Substitutions in a nanobody against an ANR family transcriptional regulator

The target is the ANR family transcriptional regulator from Pantoea rodasii, and the binder is a nanobody of 120 residues. Residues are numbered sequentially along each chain.

Target sequence: MWDPAKANHMNQFARYAIGASRLEREGLFKQAAELWEKAYASPCGADNRHWAEARYDRCAYVSGLRRTDISERKAV

Starting nanobody sequence: EVQLAESGGGLVEPGGSLRLSCAASGRGFLLYTMGWGRQAPGKQRELVATITSDGSTNYVDSVKGRFTISRDNAKNTVYLQMNSLKPEDTAVYYCNAIRRRSGAPTINSWGQGTQVTVSS

Backbone model:
């Protein structure tokens, strides 16, 4: 369960990643990719950096598709 | 994908200075390690300086102490400050962008280059 008190003390990586994830769930993949890029550049461990890179690549790819293509690939 | 455009080259006397700039356009600038390479006539292109997105730098011995690479992540721009220039620094200088990805081919992009000539 997400704890709002912890959100106030989260590092820069976590703030960008949470925002990017919310934007992904809303289907705003261009904006999500921008936040994943910032998460990637934030201080973080190697696993988190690889995660942000993968999410960036996915969001950037989806943001370049036509609307019909995007709806078919939204769940991925 | 980033596209790279270099500027700032020119003719300079030995001991002089030049500052090269590289404007990166496109997406994902922060995912790239940026760098500068050079190619002198009749020689292979060599990387001379690199800088990671978090600012870690590396230089070849022949330019250490004379060249400084930097990046401005807000402007998607990379710089090479070249001081104490020597005739052997004469070359076409190329901006470089590299992404090494686990399980995928390395992305390695070069600009078109800018001529630096050091001549007395």
């Amino acid at each position: 369960m997400w704890d709002p008190a912890k959100a106030n003390h989260m590092n820069q990586f976590a703030r960008y990643a949470i925002g990017a994830s919310r934007l992904e769930r809303e289907g705003l993949f261009k904006q999500a990719a921008e936040l994943w890029e910032k998460a990637y550049a934030s201080p973080c461990g190697a696993d988190n950096r690889h995660w942000a890179e993968a999410r960036y690549d996915r969001c950037a790819y989806v943001s370049g598709l036509r609307r019909t293509d995007i709806s078919e690939r939204k769940a991925v | 994908e980033v596209q790279l455009a270099e500027s700032g080259g020119g003719l300079v006397e030995p001991g002089g200075s030049l500052r090269l700039s590289c404007a990166a356009s496109g997406r994902g600038f922060l995912l790239y390690t940026m760098g500068w390479g050079r190619q002198a006539p009749g020689k292979q292109r060599e990387l001379v300086a690199t800088i990671t997105s978090d600012g870690s730098t590396n230089y070849v011995d022949s330019v250490k102490g004379r060249f400084t690479i930097s990046r401005d992540n807000a402007k998607n721009t990379v710089y090479l400050q070249m001081n104490s220039l020597k005739p052997e620094d004469t070359a076409v200088y190329y901006c470089n962008a590299i992404r090494r990805r686990s399980g995928a081919p390395t992305i390695n992009s070069w600009g078109q280059g800018t001529q630096v000539t050091v001549s007395s």

Every structure and every effect described here comes from a structure prediction model, and none has been confirmed by experiment.

The first mutant carried Phe29Lys, in the nanobody's first binding loop (CDR1). It is expected to be a much weaker binder than the starting design. In that design, residue 29 made a hydrogen bond through its backbone to the target's Glu37. With lysine there, the model no longer settled on a reliable placement, so no new contacts can be read. Lysine's charge might seem suited to a glutamate, but replacing a large nonpolar side chain with a charged one may have disturbed the loop. The starting design remained the best design so far.

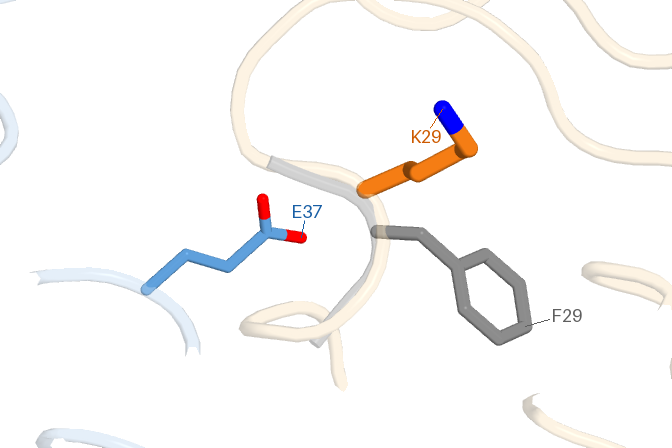
Close-up of Phe29Lys laid onto the earlier design's pose, with the old side chain in gray, the new one in orange and the target's Glu37 in blue. Dashes in these pictures mark polar contacts in a single prediction; the text counts only contacts that most of the models share.

The next mutant tested Gly28Asp, one position earlier in the same loop. Predicted affinity is far lower than for the starting design. Gly28 had offered a backbone hydrogen bond to the target's Tyr56, and in the mutant no dependable arrangement of the interface was predicted. Glycine has no side chain, so one plausible reason is that this spot has little room for anything larger. The substitution was not kept.

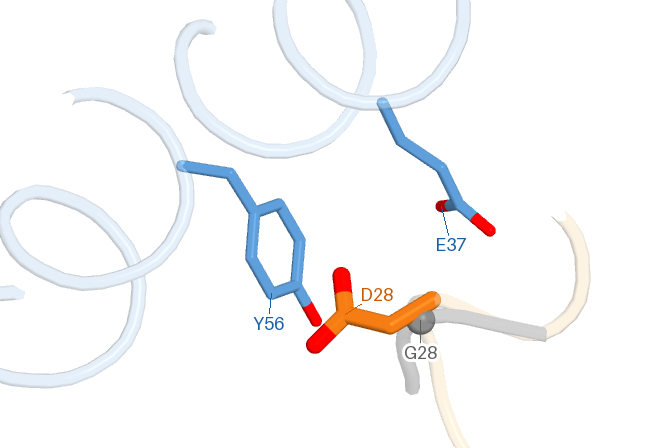
Close-up of Gly28Asp laid onto the earlier design's pose, with the target's Glu37 and Tyr56.

Arg101Gln came next, in the third binding loop (CDR3). It brought a large predicted loss, and the starting design stayed in place. Arg101 had made only marginal contact with the target's Glu53 and Asp57, and the mutant's own contacts could not be modelled with confidence. Glutamine is polar but neutral, so the loss of a positive charge near two acidic residues may have mattered. Even so, such a slight contact does not by itself account for so large an effect.

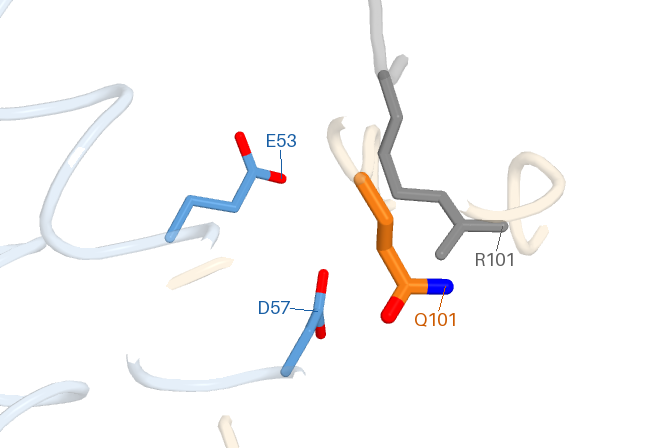
Close-up of Arg101Gln laid onto the earlier design's pose, with the target's Glu53 and Asp57.

Arg99Thr, also in CDR3, is likewise predicted to diminish binding greatly. Arg99 had formed salt bridges with the target's Glu53 and Asp57. Threonine is short and uncharged, so it cannot replace either one, which probably explains much of the loss. The model gave no trustworthy pose for the mutant, and the starting design was retained.

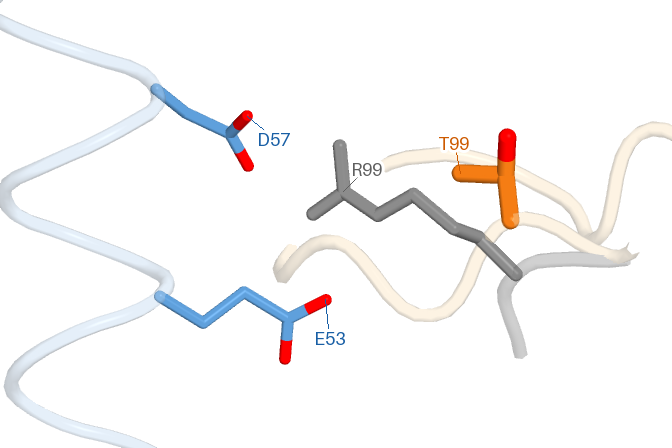
Close-up of Arg99Thr laid onto the earlier design's pose, with the target's Glu53 and Asp57.

The following mutant joined two substitutions, Phe29Leu/Arg99Lys. Together they are expected to give a much weaker binder than the starting design, which was kept. Before the change, residue 29 supplied its backbone hydrogen bond to the target's Glu37, and Arg99 its salt bridges to Glu53 and Asp57. Leucine is still nonpolar and lysine still positive, so both swaps look conservative on paper. The interface was not predicted reliably, however, and the pair cannot show which substitution did the harm.

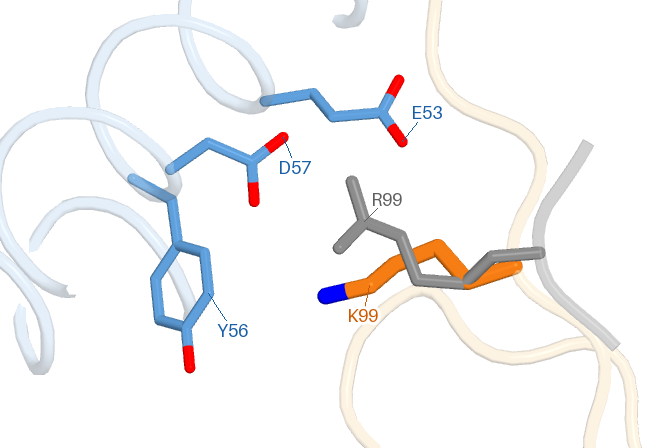
Close-up of Arg99Lys laid onto the earlier design's pose, with the target's Glu53, Tyr56 and Asp57.

Leu31Trp returned to CDR1. Predicted affinity is far lower than for the starting design. Leu31 had packed against the target's Glu37, Tyr40 and Tyr56, and no confident placement emerged for the tryptophan. Tryptophan is also nonpolar but considerably larger, so it may be too bulky for a space that leucine fills. The substitution was dropped.

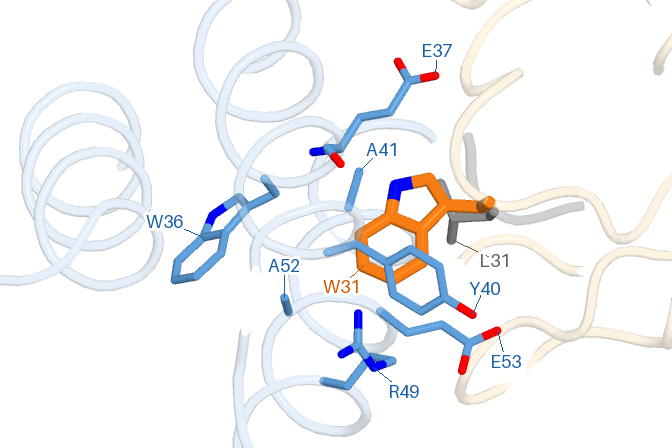
Close-up of Leu31Trp laid onto the earlier design's pose, with the target's Trp36, Glu37, Tyr40, Ala41, Arg49, Ala52 and Glu53.

Arg27Met, at the start of CDR1, is predicted to boost binding relative to the starting design. Arg27 had lain against the target's Ala60 and formed a hydrogen bond to Ser63. Met27 gave up that bond, kept the contact with Ala60 and added one with Tyr56. A flexible nonpolar side chain probably suits the alanine and the tyrosine ring better than a charged one does. This mutant became the best design so far, and Met27 was carried forward.

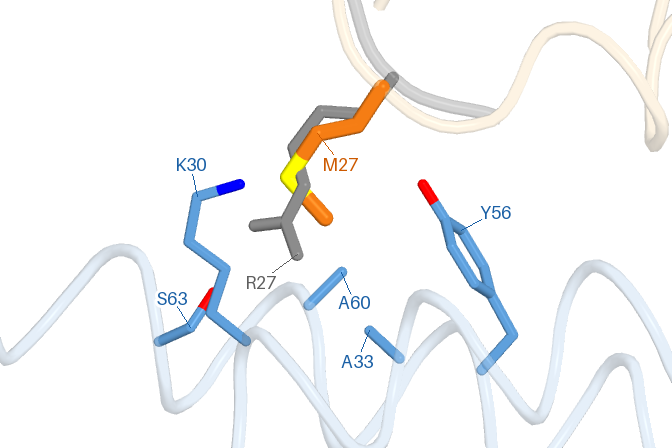
Close-up of Arg27Met, with the target's Lys30, Ala33, Tyr56, Ala60 and Ser63.

Ser53Ala moved to the second binding loop (CDR2). Predicted affinity is about the same as for the Met27 design. Ser53 had only grazed the target's Tyr40, and Ala53 made no lasting contact at all. Trading one small side chain for another took away little, which fits the flat result. The Met27 design, with its serine, was kept.

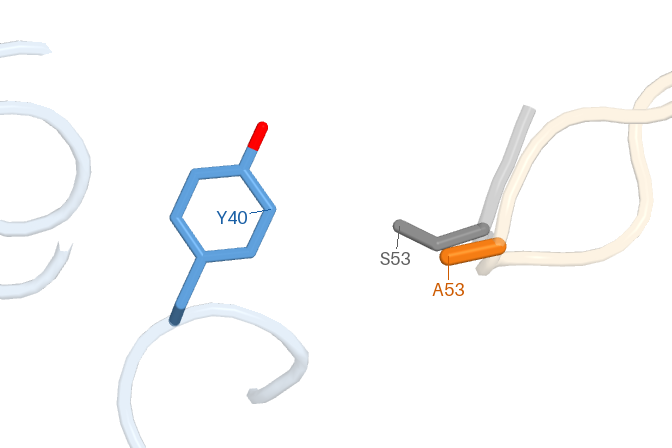
Close-up of Ser53Ala, with the target's Tyr40.

The same position was then changed with Ser53Tyr. This gave a predicted gain over the Met27 design. Where serine had only brushed Tyr40, Tyr53 packed against the target's Tyr40, Ala41 and Arg49 and also formed a hydrogen bond to Arg49. A large aromatic side chain with a polar hydroxyl can make both kinds of contact, which likely accounts for the improvement. The best design so far now carried Met27 and Tyr53.

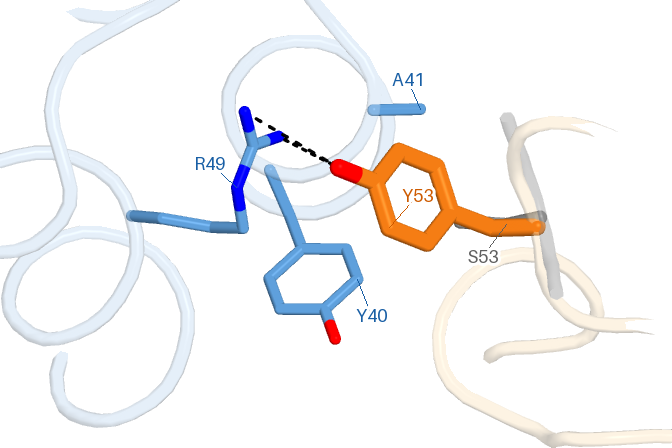
Close-up of Ser53Tyr, with the target's Tyr40, Ala41 and Arg49.

Gly28Ser revisited the glycine in CDR1. The mutant is expected to be a much weaker binder than the Met27/Tyr53 design. Gly28 still held its backbone hydrogen bond to the target's Tyr56, and with serine the predicted interface again became unreliable. Serine is small and uncharged, so the earlier failure of aspartate need not have been a matter of charge; any added side chain may be poorly tolerated here. Gly28 stayed.

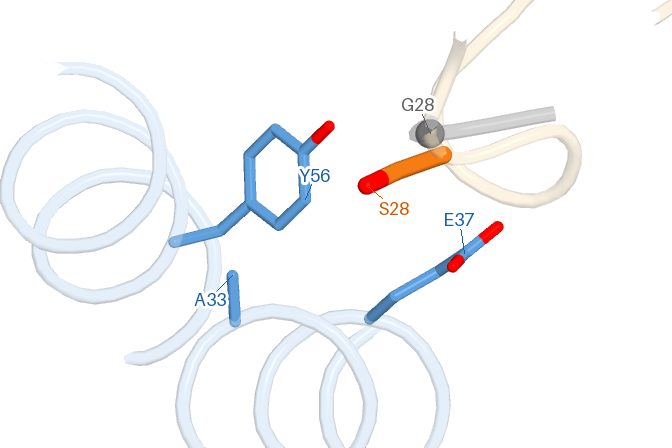
Close-up of Gly28Ser laid onto the earlier design's pose, with the target's Ala33, Glu37 and Tyr56.

Tyr53Arg tested a positive charge in CDR2. It produced a predicted loss, plain but smaller than those at Gly28. Arg53 still lay against the target's Tyr40, Ala41 and Arg49, but it lost the hydrogen bond to Arg49 and placed like charge beside it. Repulsion between the two arginines is a reasonable explanation. Elsewhere, Met27 lost its contact with Tyr56, and the binder's Arg101 lost a salt bridge with Asp57. Tyr53 was kept.

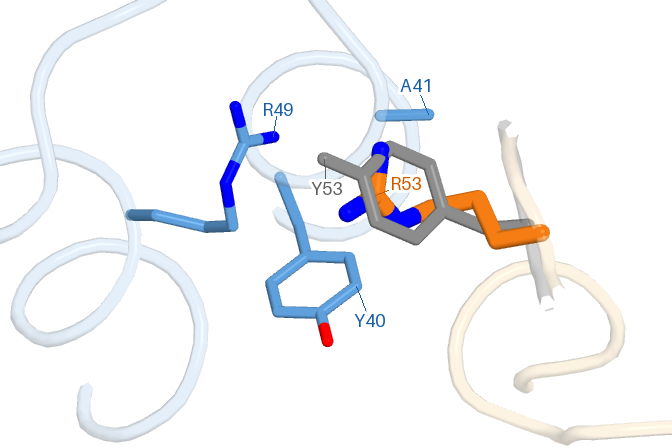
Close-up of Tyr53Arg, with the target's Tyr40, Ala41 and Arg49.

Phe29Glu put a negative charge where lysine had earlier put a positive one. Predicted affinity is again far lower than for the best design so far. Phe29's backbone had been bonded to the target's Glu37, and the mutant's pose could not be trusted. Since charges of both signs fared badly, the trouble may lie in losing the large nonpolar side chain, not only in repulsion from Glu37. Phe29 remained.

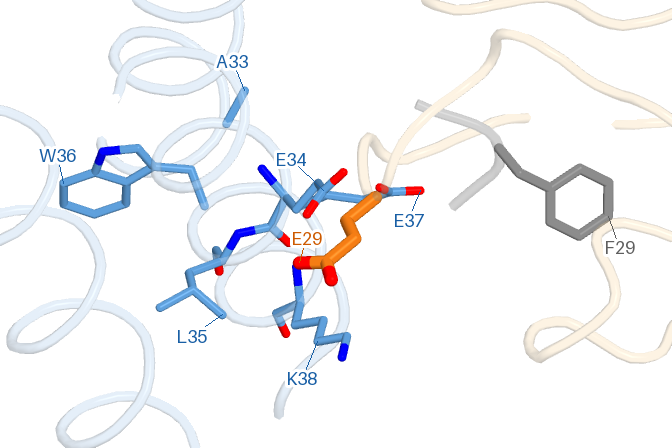
Close-up of Phe29Glu laid onto the earlier design's pose, with the target's Ala33, Glu34, Leu35, Trp36, Glu37 and Lys38.

Tyr53Leu is predicted to leave affinity about where it was in the Met27/Tyr53 design. Leu53 kept its packing on the target's Tyr40 and Ala41 but lost both the packing on Arg49 and the hydrogen bond to it. The nonpolar contact that remained may be enough to hold the prediction level, which suggests the bond to Arg49 is not decisive. With no gain to carry forward, Tyr53 stayed.

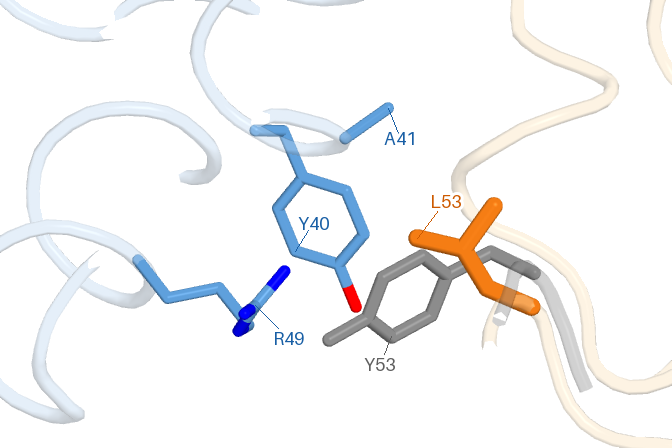
Close-up of Tyr53Leu, with the target's Tyr40, Ala41 and Arg49.

Another paired mutant, Ser102Arg/Asn108Gln, changed two positions in CDR3. The pair is predicted to boost binding over the Met27/Tyr53 design. Neither Ser102 nor Asn108 had made a steady contact with the target. Arg102 formed a salt bridge with Asp47 and packed on His50, while Gln108 still touched nothing consistently. The opposite charges of Arg102 and Asp47 offer a likely reason for the gain, but the two substitutions were not tested apart. Both were carried forward, joining Met27 and Tyr53.

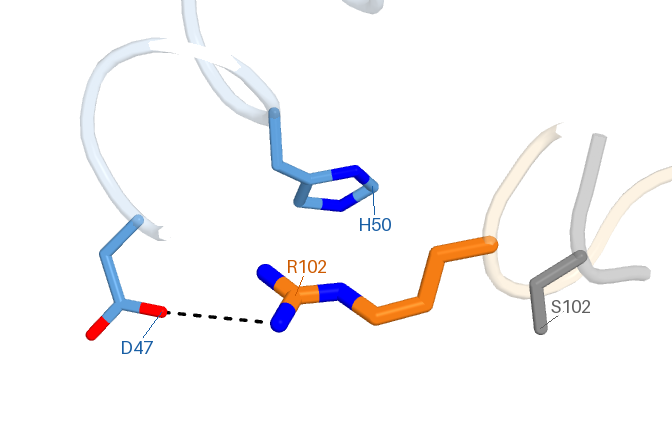
Close-up of Ser102Arg, with the target's Asp47 and His50.

Phe29Tyr/Leu30Val changed two neighbors in CDR1. This mutant is expected to bind much more weakly than the best design so far. Val30 kept everything recorded for Leu30: the backbone hydrogen bond to the target's Glu37 and the packing on Glu37 and Ala41. At position 29 the backbone hydrogen bond to Glu37 was gone, leaving Tyr29 with only a faint contact there. The visible damage is therefore at residue 29, perhaps because tyrosine's added hydroxyl is unwelcome, though the pair does not isolate the cause. Neither substitution was kept.

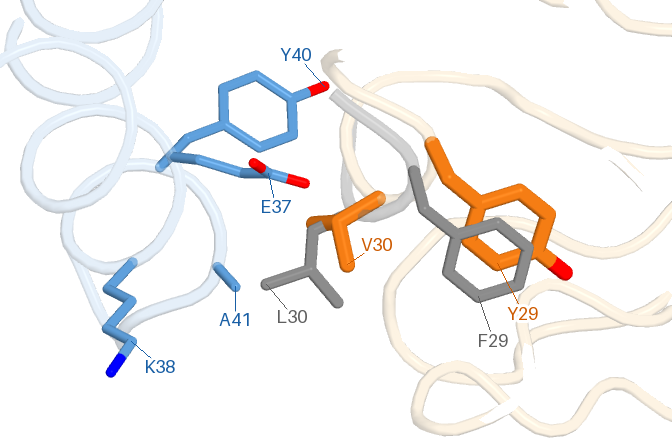
Close-up of Leu30Val and Phe29Tyr, with the target's Glu37, Lys38, Tyr40 and Ala41.

Arg99Asp/Arg101His altered both CDR3 arginines at once. A large predicted loss followed. In the best design so far, Arg99 packed on the target's Glu53 and formed salt bridges with Glu53 and Asp57, while Arg101 packed on Glu53 and formed a salt bridge with Asp57. Aspartate brings negative charge toward these acids, so repulsion is a probable contributor. The share due to histidine cannot be separated, and no reliable pose was available to help. Both arginines stayed.

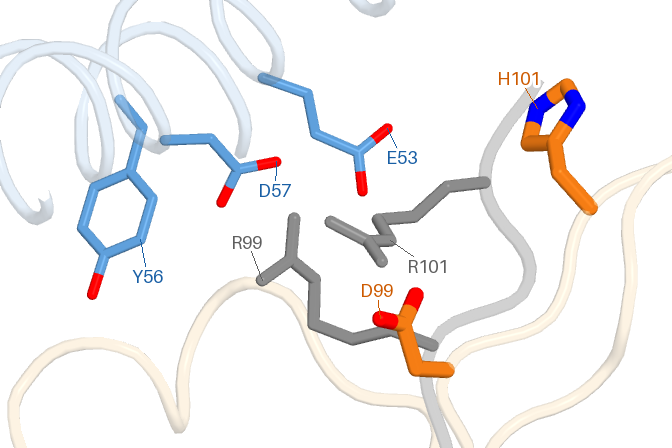
Close-up of Arg99Asp and Arg101His laid onto the earlier design's pose, with the target's Glu53, Tyr56 and Asp57.

Arg99Ser removed the charge at position 99 alone. The mutant is predicted to be a far weaker binder than the best design so far. The nanobody shifted on the target, and Ser99, with neither the charge nor the reach of arginine, made only a passing contact with the target's Arg66. Arg101 gained a salt bridge with Glu53, and Met27 exchanged its contact with Tyr56 for one with Lys30. These gains evidently did not make up for the salt bridges lost with Arg99, which was retained.

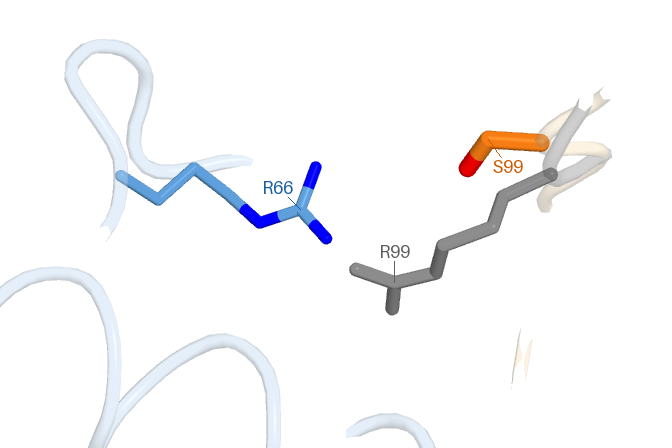
Close-up of Arg99Ser, with the old binder laid onto the new pose and the target's Arg66 shown.

The overall best was therefore the design carrying Arg27Met, Ser53Tyr, Ser102Arg and Asn108Gln, whose predicted affinity is far higher than that of the starting nanobody.

Final nanobody sequence: EVQLAESGGGLVEPGGSLRLSCAASGMGFLLYTMGWGRQAPGKQRELVATITYDGSTNYVDSVKGRFTISRDNAKNTVYLQMNSLKPEDTAVYYCNAIRRRRGAPTIQSWGQGTQVTVSS

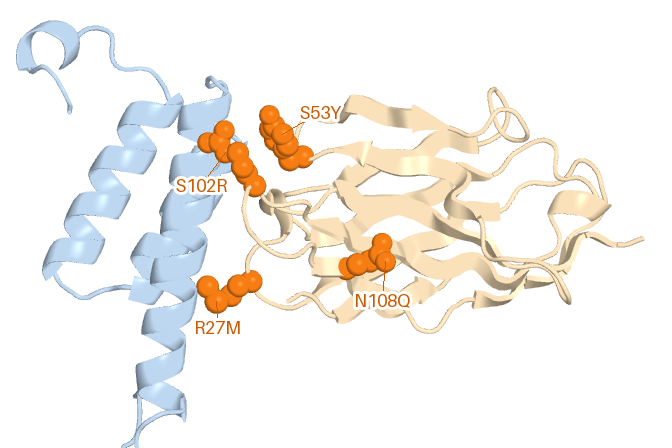
The whole final complex, with the target in pale blue, the nanobody in pale orange and the side chains that differ from the start as orange spheres.

Taken together, the predictions favor a binder that meets this helical target with a compact, largely nonpolar CDR1 and a positively charged CDR3. In CDR1, they favor glycine at 28, where both side chains tried led to large losses, and phenylalanine at 29, where lysine and glutamate each failed alone and leucine and tyrosine failed in pairs. Leucine at 31 is favored over the bulkier tryptophan, for packing among Glu37, Tyr40 and Tyr56. At 27, a nonpolar methionine beside Tyr56 is favored over arginine. Leucine at 30 works, and valine kept its contacts, but valine was never judged alone.

In CDR2, position 53 favors a sizeable side chain that can pack on Tyr40 and Ala41. Tyrosine improved on serine and leucine matched tyrosine, while arginine, next to the target's Arg49, is best avoided.

In CDR3, the acidic patch of Glu53 and Asp57 favors arginine at 99 and 101. Neutral replacements at 99 failed on their own, as did glutamine at 101; lysine at 99 and histidine at 101 were tried only in pairs, so their own effects remain open. Arginine at 102 appears useful facing Asp47 and His50, though its gain came together with glutamine at 108, which showed no steady contact of its own.